Interviewer: The target is a DUF4176 domain-containing protein from Erysipelotrichales.

Target sequence: MKKEALRNILPIGSVVTLQKGRKKLMIIGRIQEDQYTNTLYEYAAVLYPEGVLNASELYMFQGEDIDRIYHVGLQEEEEFAFRSFMEQKLQDMNLLE

Starting minibinder sequence: NIDFSGRGGEEGRLTKDELIREIIRAIESLIRELRENPRSEDYAAMARILIDAIETLIEVLRQ

Co-folded model of the target and the binder:
Amino acid sequence: MKKEALRNILPIGSVVTLQKGRKKLMIIGRIQEDQYTNTLYEYAAVLYPEGVLNASELYMFQGEDIDRIYHVGLQEEEEFAFRSFMEQKLQDMNLLE
Amino acid sequence: NIDFSGRGGEEGRLTKDELIREIIRAIESLIRELRENPRSEDYAAMARILIDAIETLIEVLRQ
């Protein structure tokens, strides 16, 4: 994962649409591994405004898949501190470029 | 395979200086993106991100 993508990562609660779809999604997770493909995704989301309809069903995507940002979730001291923690953890695992 | 849940037991591990540097890097990256890719559809979202980062930086510096 690139360091710049992490620094610009959208907070949870952000609402977006993807280039290949029209349905709004709300981001509820970040830096998630797809257990079937072992692909590392920058985002995991649920349908907006429906929320979690099936606990096992998440929409996973990369930042470049985003078409439009409708809402930016809460960003404050705890969010920026958590980004630093994620960066350090990914660096320690050699997952940052 | 990546577990961030341990963060709850690591309160106070991030120094004030580390937090400030992270916020500054986020601001610099966003300014660069805005200068290189002035996309009108996302401009409001980018402005909100920048404002939030600047407000947070100011708040941390006043501590």

Designer: All the structures and binding outcomes here are computed predictions, not measurements.

Interviewer: What does the first candidate, D42N, do?

Designer: It is expected to help, and becomes the running best. The starting binder cannot be placed reliably on the target, whereas Asn42, in a binder loop, hydrogen-bonds to the backbone of target Asp67 and Ile69 and rests against Arg68 and Ile69. A plausible reason is that an amide can donate hydrogen bonds, which a charged aspartate cannot.

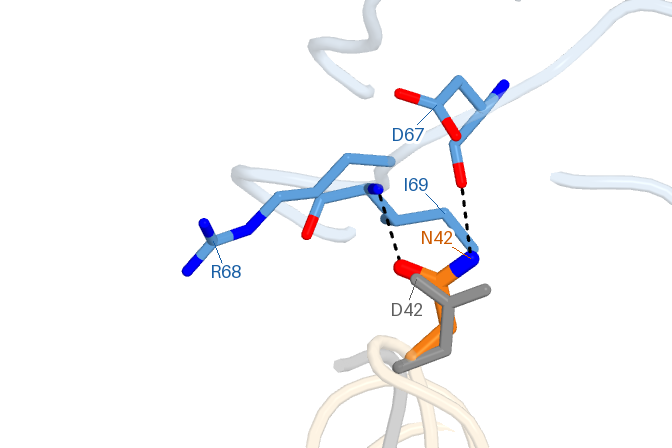
D42N beside target Asp67, Arg68 and Ile69, with the old side chain gray, the new one orange and target residues blue. Dashes in these pictures mark polar contacts in a single prediction; only those that persist from model to model count as bonds in the text.

Interviewer: What about F4M, R48E and Q63R together?

Designer: Little difference is expected, so none is kept. In the binder's opening loop, Met4 retains most of Phe4's contacts but misses target Phe82. Binder Glu48 leans more on target Val72, and Arg63 turns a hydrogen bond with target Glu77 into a salt bridge. Gains and losses may cancel.

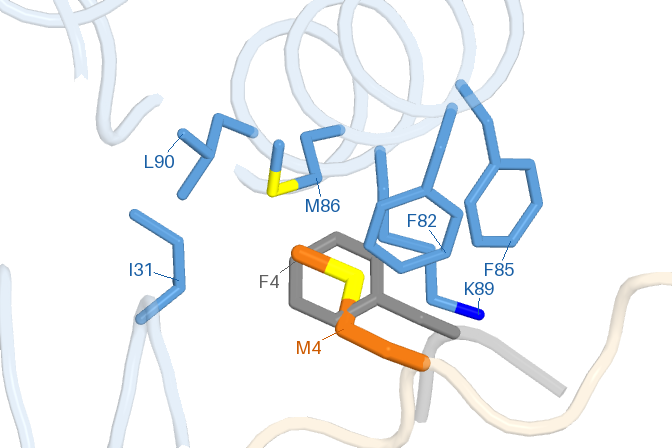
F4M among target Ile31, Phe82, Phe85, Met86 and Lys89.

Interviewer: And R7F, in that same loop?

Designer: This change is expected to help and is carried forward. Binder Arg7 has no stable partner, while Phe7 settles against target Ala81, Phe82 and Phe85. That nonpolar helix face probably suits an aromatic ring better than a charge.

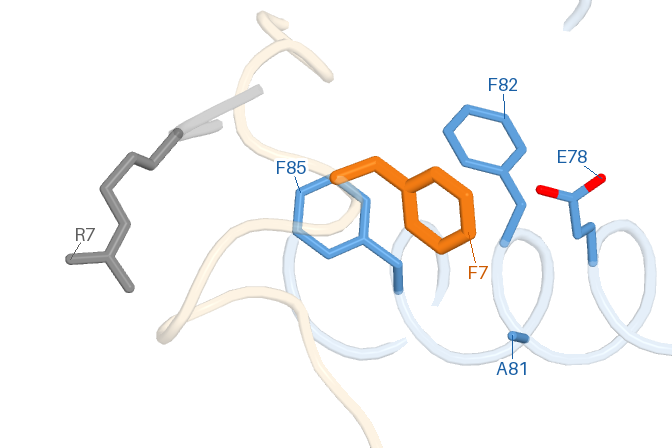
R7F near target Ala81, Phe82 and Phe85, with the old binder laid onto the new pose.

Interviewer: How do G6F and L14V fare?

Designer: They are expected to leave binding about the same, and are dropped. Binder Gly6 only grazes target Phe85; Phe6 reaches target Ile31, Leu40, Met93 and Leu95, and Val14 adds target Phe85. But the pose shifts and binder Ile2 loses target Leu40 and Met93, so the ring may just take over surface already covered.

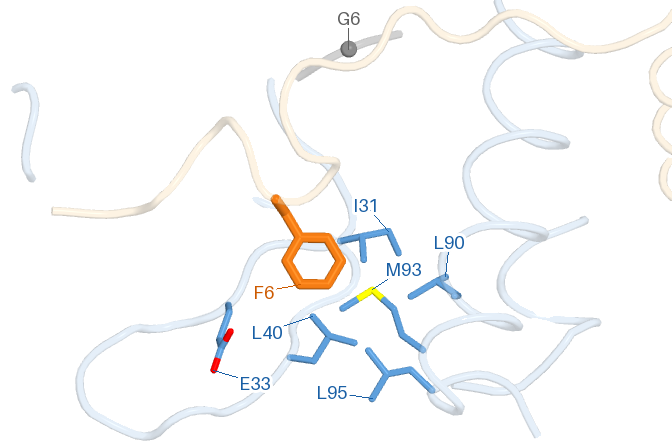
G6F near target Ile31, Leu40, Met93 and Leu95, with the old binder laid onto the new pose.

Interviewer: And G6N instead?

Designer: It is expected neither to help nor to hurt. Asparagine skims target Phe85 just as glycine does, so glycine stays.

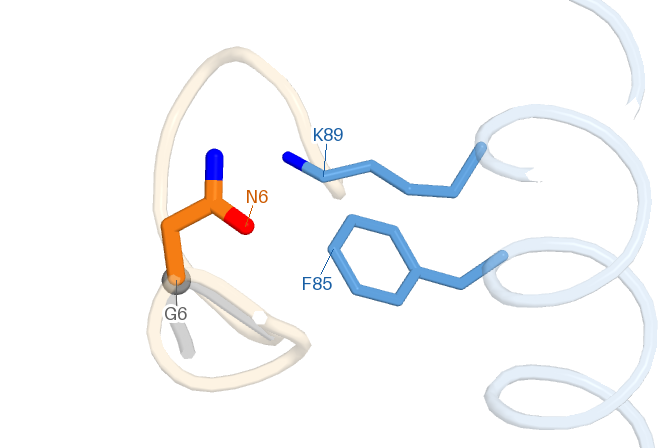
G6N beside target Phe85 and Lys89.

Interviewer: What happens with E22A, in the binder's first helix?

Designer: No real effect is predicted, and the running best stands. Binder Glu22 lies against target Ser84, near the like charge of target Glu87. Alanine removes that charge but only brushes target Phe80 and Ser84, perhaps an even trade.

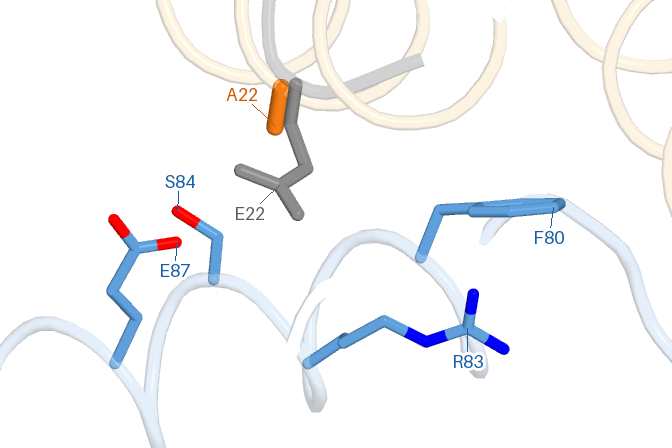
E22A with target Phe80, Arg83, Ser84 and Glu87.

Interviewer: Suppose E22A comes with F4W and T56L.

Designer: That candidate is expected to hurt and is set aside. Binder Trp4 adds hydrogen bonds to the backbone of target Arg30 and Ile31. However, Leu56 in the binder's second helix lacks threonine's contact with target Glu77, and binder Leu19 loses target Phe80 and Ala81. Since E22A alone is neutral, suspicion falls on the other changes or the combination.

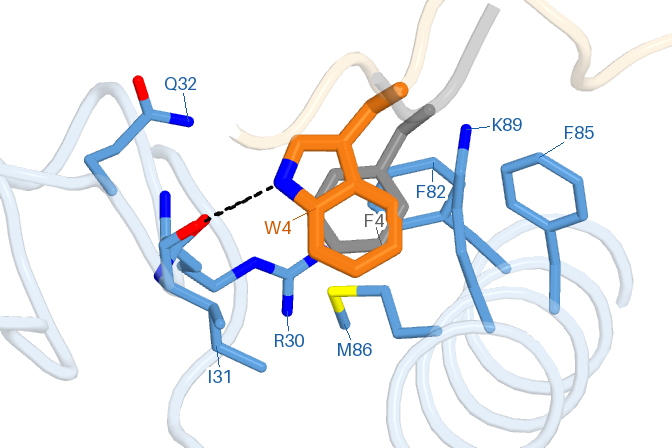
F4W among target Arg30, Ile31, Phe82, Phe85 and Met86.

Interviewer: What about D52K, in the second helix?

Designer: It is expected to help, and joins the running best. Binder Asp52 hydrogen-bonds to target Gln75, which lysine hardly reaches, so the local contacts don't explain the gain. Elsewhere, hydrogen bonds appear from binder Ser29 to target Glu4 and, through backbone, from binder Ile49 to target Gln75. A positive charge might also suit this acidic region of the target.

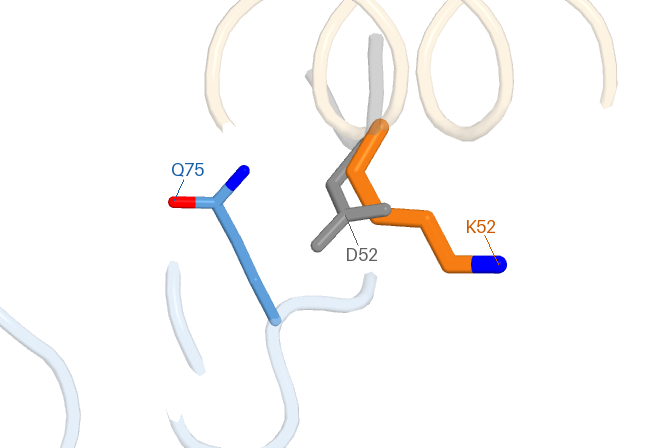
D52K beside target Gln75.

Interviewer: And E41K with I49M?

Designer: The pair is expected to help, so both are kept. Binder Glu41 holds a negative charge near target Asp67, whereas Lys41 forms a salt bridge with it. Binder Met49 keeps isoleucine's contacts with target Val72 and Gln75 and extends to target Leu10. Matched charge, longer reach or both could be responsible.

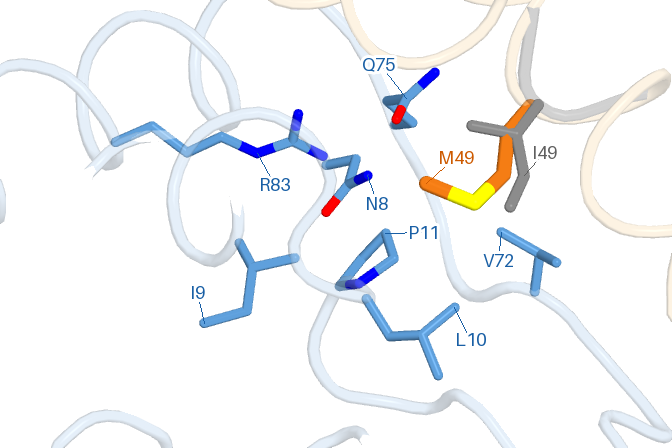
I49M among target Asn8, Leu10, Val72 and Gln75.

Interviewer: What does S40G do?

Designer: Predicted binding hardly moves. Neither residue at this binder loop position engages the target consistently, and serine remains.

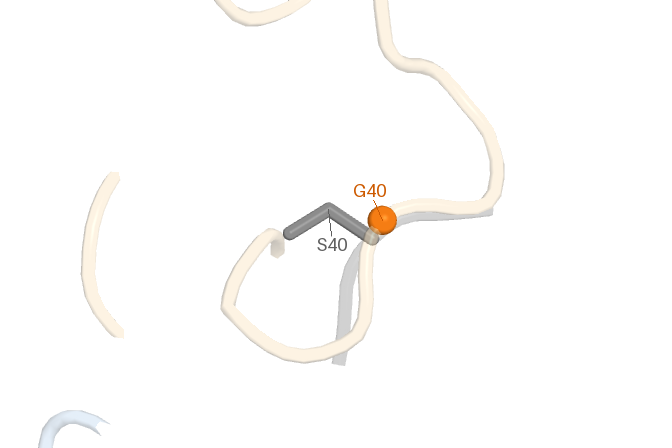
S40G, with no target residue close enough to draw.

Interviewer: How about G6K with M49T?

Designer: Together they are expected to hurt badly, and neither is kept. Binder Lys6 finds the backbone of target Gly63 and Ile66, but Thr49 gives up target Leu10, Val72 and the backbone hydrogen bond to Gln75. Binder Glu11 also leaves target Phe85. Threonine may be too short and polar, though the lysine could share the blame.

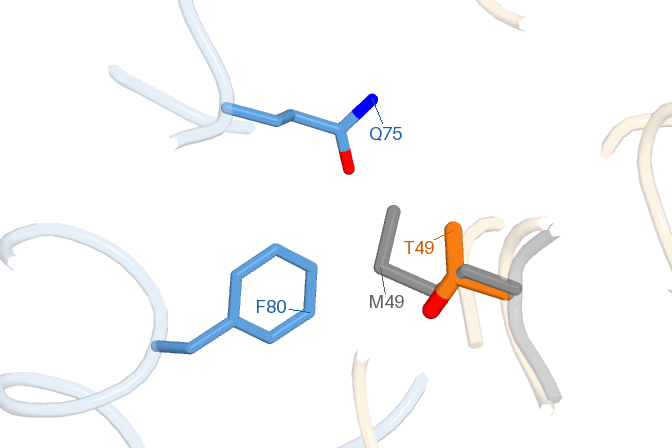
M49T near target Gln75 and Phe80, with the old binder laid onto the new pose.

Interviewer: And L19E, in the first helix?

Designer: This is expected to hurt a great deal, so leucine stays. Binder Leu19 rests on target Glu77 and Phe80. Glutamate loses the ring contact and brings a negative charge up to Glu77, probably a double penalty. Binder Glu11 also parts from target Phe85 and Lys89.

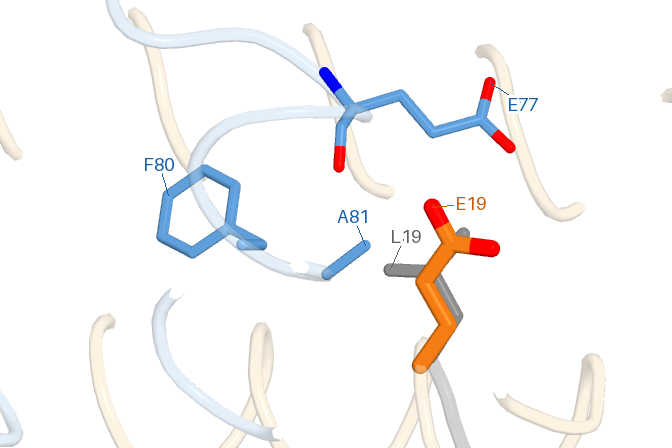
L19E beside target Glu77, Phe80 and Ala81.

Interviewer: What comes of E55R?

Designer: Essentially nothing is expected to change, and it is left out. This position in the binder's second helix has no lasting target contact with either charge.

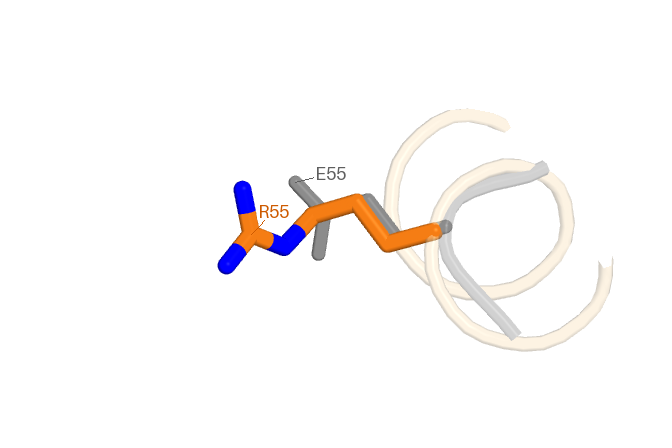
E55R, with no target residue near enough to show.

Interviewer: What about M46Y, K52D and E59R?

Designer: The prediction is about level, so the running best holds. Binder Tyr46 gains target Ile69, Asp52 returns to target Gln75, and Arg59 replaces a like-charge pairing with a salt bridge to target Glu77. Meanwhile, binder Val60 and Gln63 lose Glu77. Undoing the favorable D52K may offset any benefit.

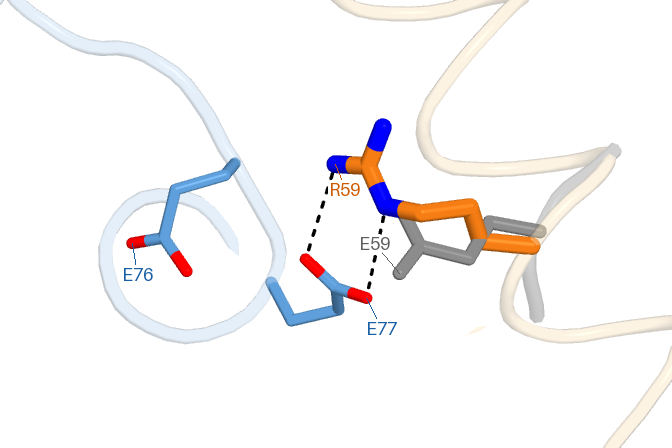
E59R beside target Glu76 and Glu77.

Interviewer: And I23M?

Designer: It is expected to hurt and is discarded. Both side chains meet target Phe80 from the first helix, though neighboring binder Glu22 loses that ring. The contacts explain little; the stiffer, branched isoleucine may simply fit better.

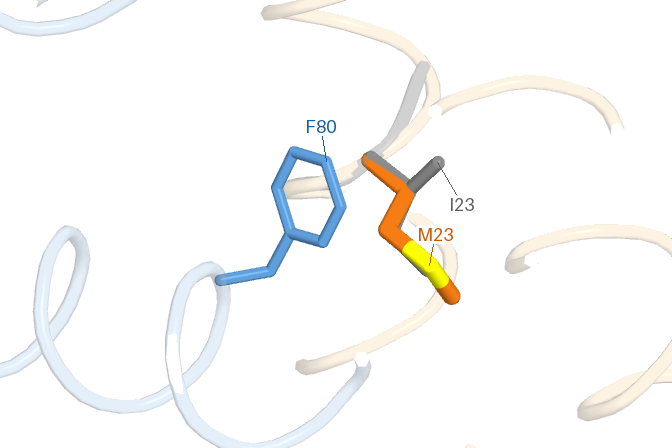
I23M beside target Phe80.

Interviewer: How does I2V compare?

Designer: Binding is expected to be much the same, and isoleucine stays. Binder Val2 keeps target Met93 and exchanges target Leu40 for Leu90, suggesting that this nonpolar patch accepts either size.

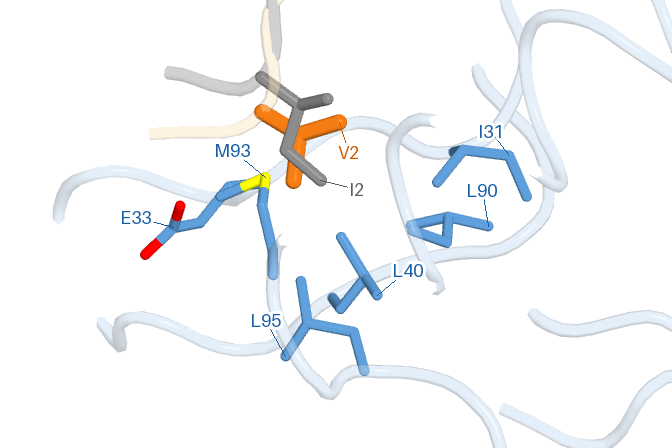
I2V near target Leu40, Leu90, Met93 and Leu95.

Interviewer: What does F4W do alone?

Designer: No clear change is expected, so phenylalanine remains. Binder Trp4 keeps the old contacts and adds target Leu90 and hydrogen bonds to the backbone of target Arg30 and Ile31, but binder Glu11 loses target Phe85 and Lys89. This hints at T56L as the problem in the earlier trio, although the running best differs now.

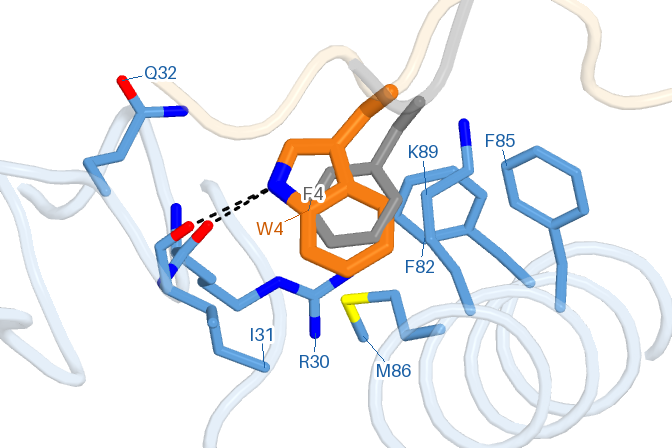
F4W with target Arg30, Ile31, Phe82, Phe85 and Lys89.

Interviewer: And F4I?

Designer: That one is expected to hurt and is not adopted. Binder Ile4 holds target Phe82 and Phe85 but loses Ile31, Met86 and Lys89. Binder Glu11 loses its partners too, as it does with the neutral tryptophan. Since methionine also seems tolerated, reach probably matters more than aromaticity.

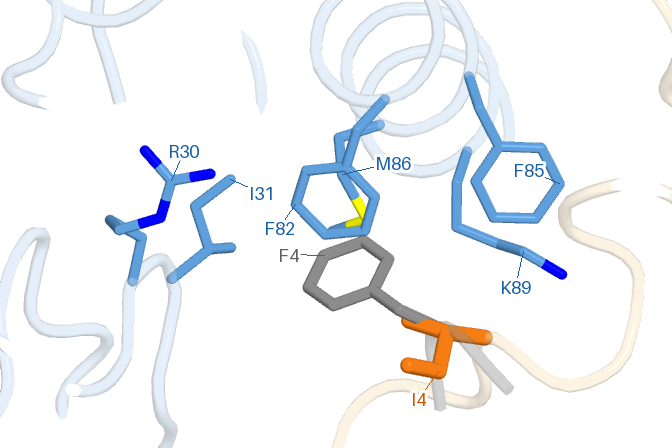
F4I among target Ile31, Phe82, Phe85, Met86 and Lys89.

Interviewer: What about N1S, E22A and E59R together?

Designer: They are expected to help, and all are kept. Binder Ser1, like the asparagine before it, only skims the target. Binder Ala22 removes the negative charge near target Glu87, and Arg59 trades a like-charge pairing for a salt bridge with target Glu77. Less repulsion is a reasonable reading, but no single change earns the credit: E22A is neutral alone, as is the earlier candidate containing E59R.

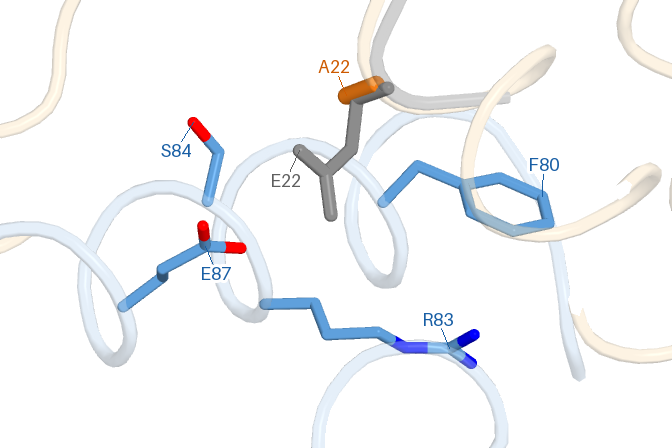
E22A near target Phe80, Arg83, Ser84 and Glu87.

Interviewer: Which design is best overall?

Designer: That last candidate, carrying N1S, R7F, E22A, E41K, D42N, I49M, D52K and E59R. It is predicted to bind far better than the start, with a confidently modelled interface.

Final sequence: SIDFSGFGGEEGRLTKDELIRAIIRAIESLIRELRENPRSKNYAAMARMLIKAIETLIRVLRQ

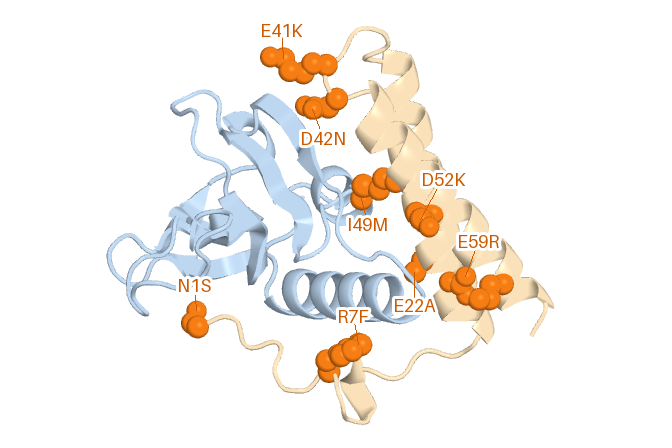
The final complex, with the target pale blue, the binder pale orange and side chains that differ from the start as orange spheres.

Interviewer: So what does this target want from a binder?

Designer: The predictions favor nonpolar cover for the target helix bearing Phe80, Phe82 and Phe85. On the binder, that means a far-reaching hydrophobic residue at position 4, phenylalanine at 7, leucine at 19 and isoleucine at 23, with isoleucine or valine at 2 against target Met93. Further along, they favor binder Asn42 bonding to the target backbone and, on evidence from combined changes, Met49 reaching target Leu10 and Val72, with threonine retained at 56.

They also lean toward positive charge around the target's acids: binder Lys41 by target Asp67, binder Arg59 by target Glu77, and lysine at binder position 52. Changes at binder positions 40 and 55, which lack partners, offer little. The things to avoid are an acid at 19, a shorter branched residue at 4, methionine at 23 and, less certainly, a small polar residue at 49 or lysine at 6.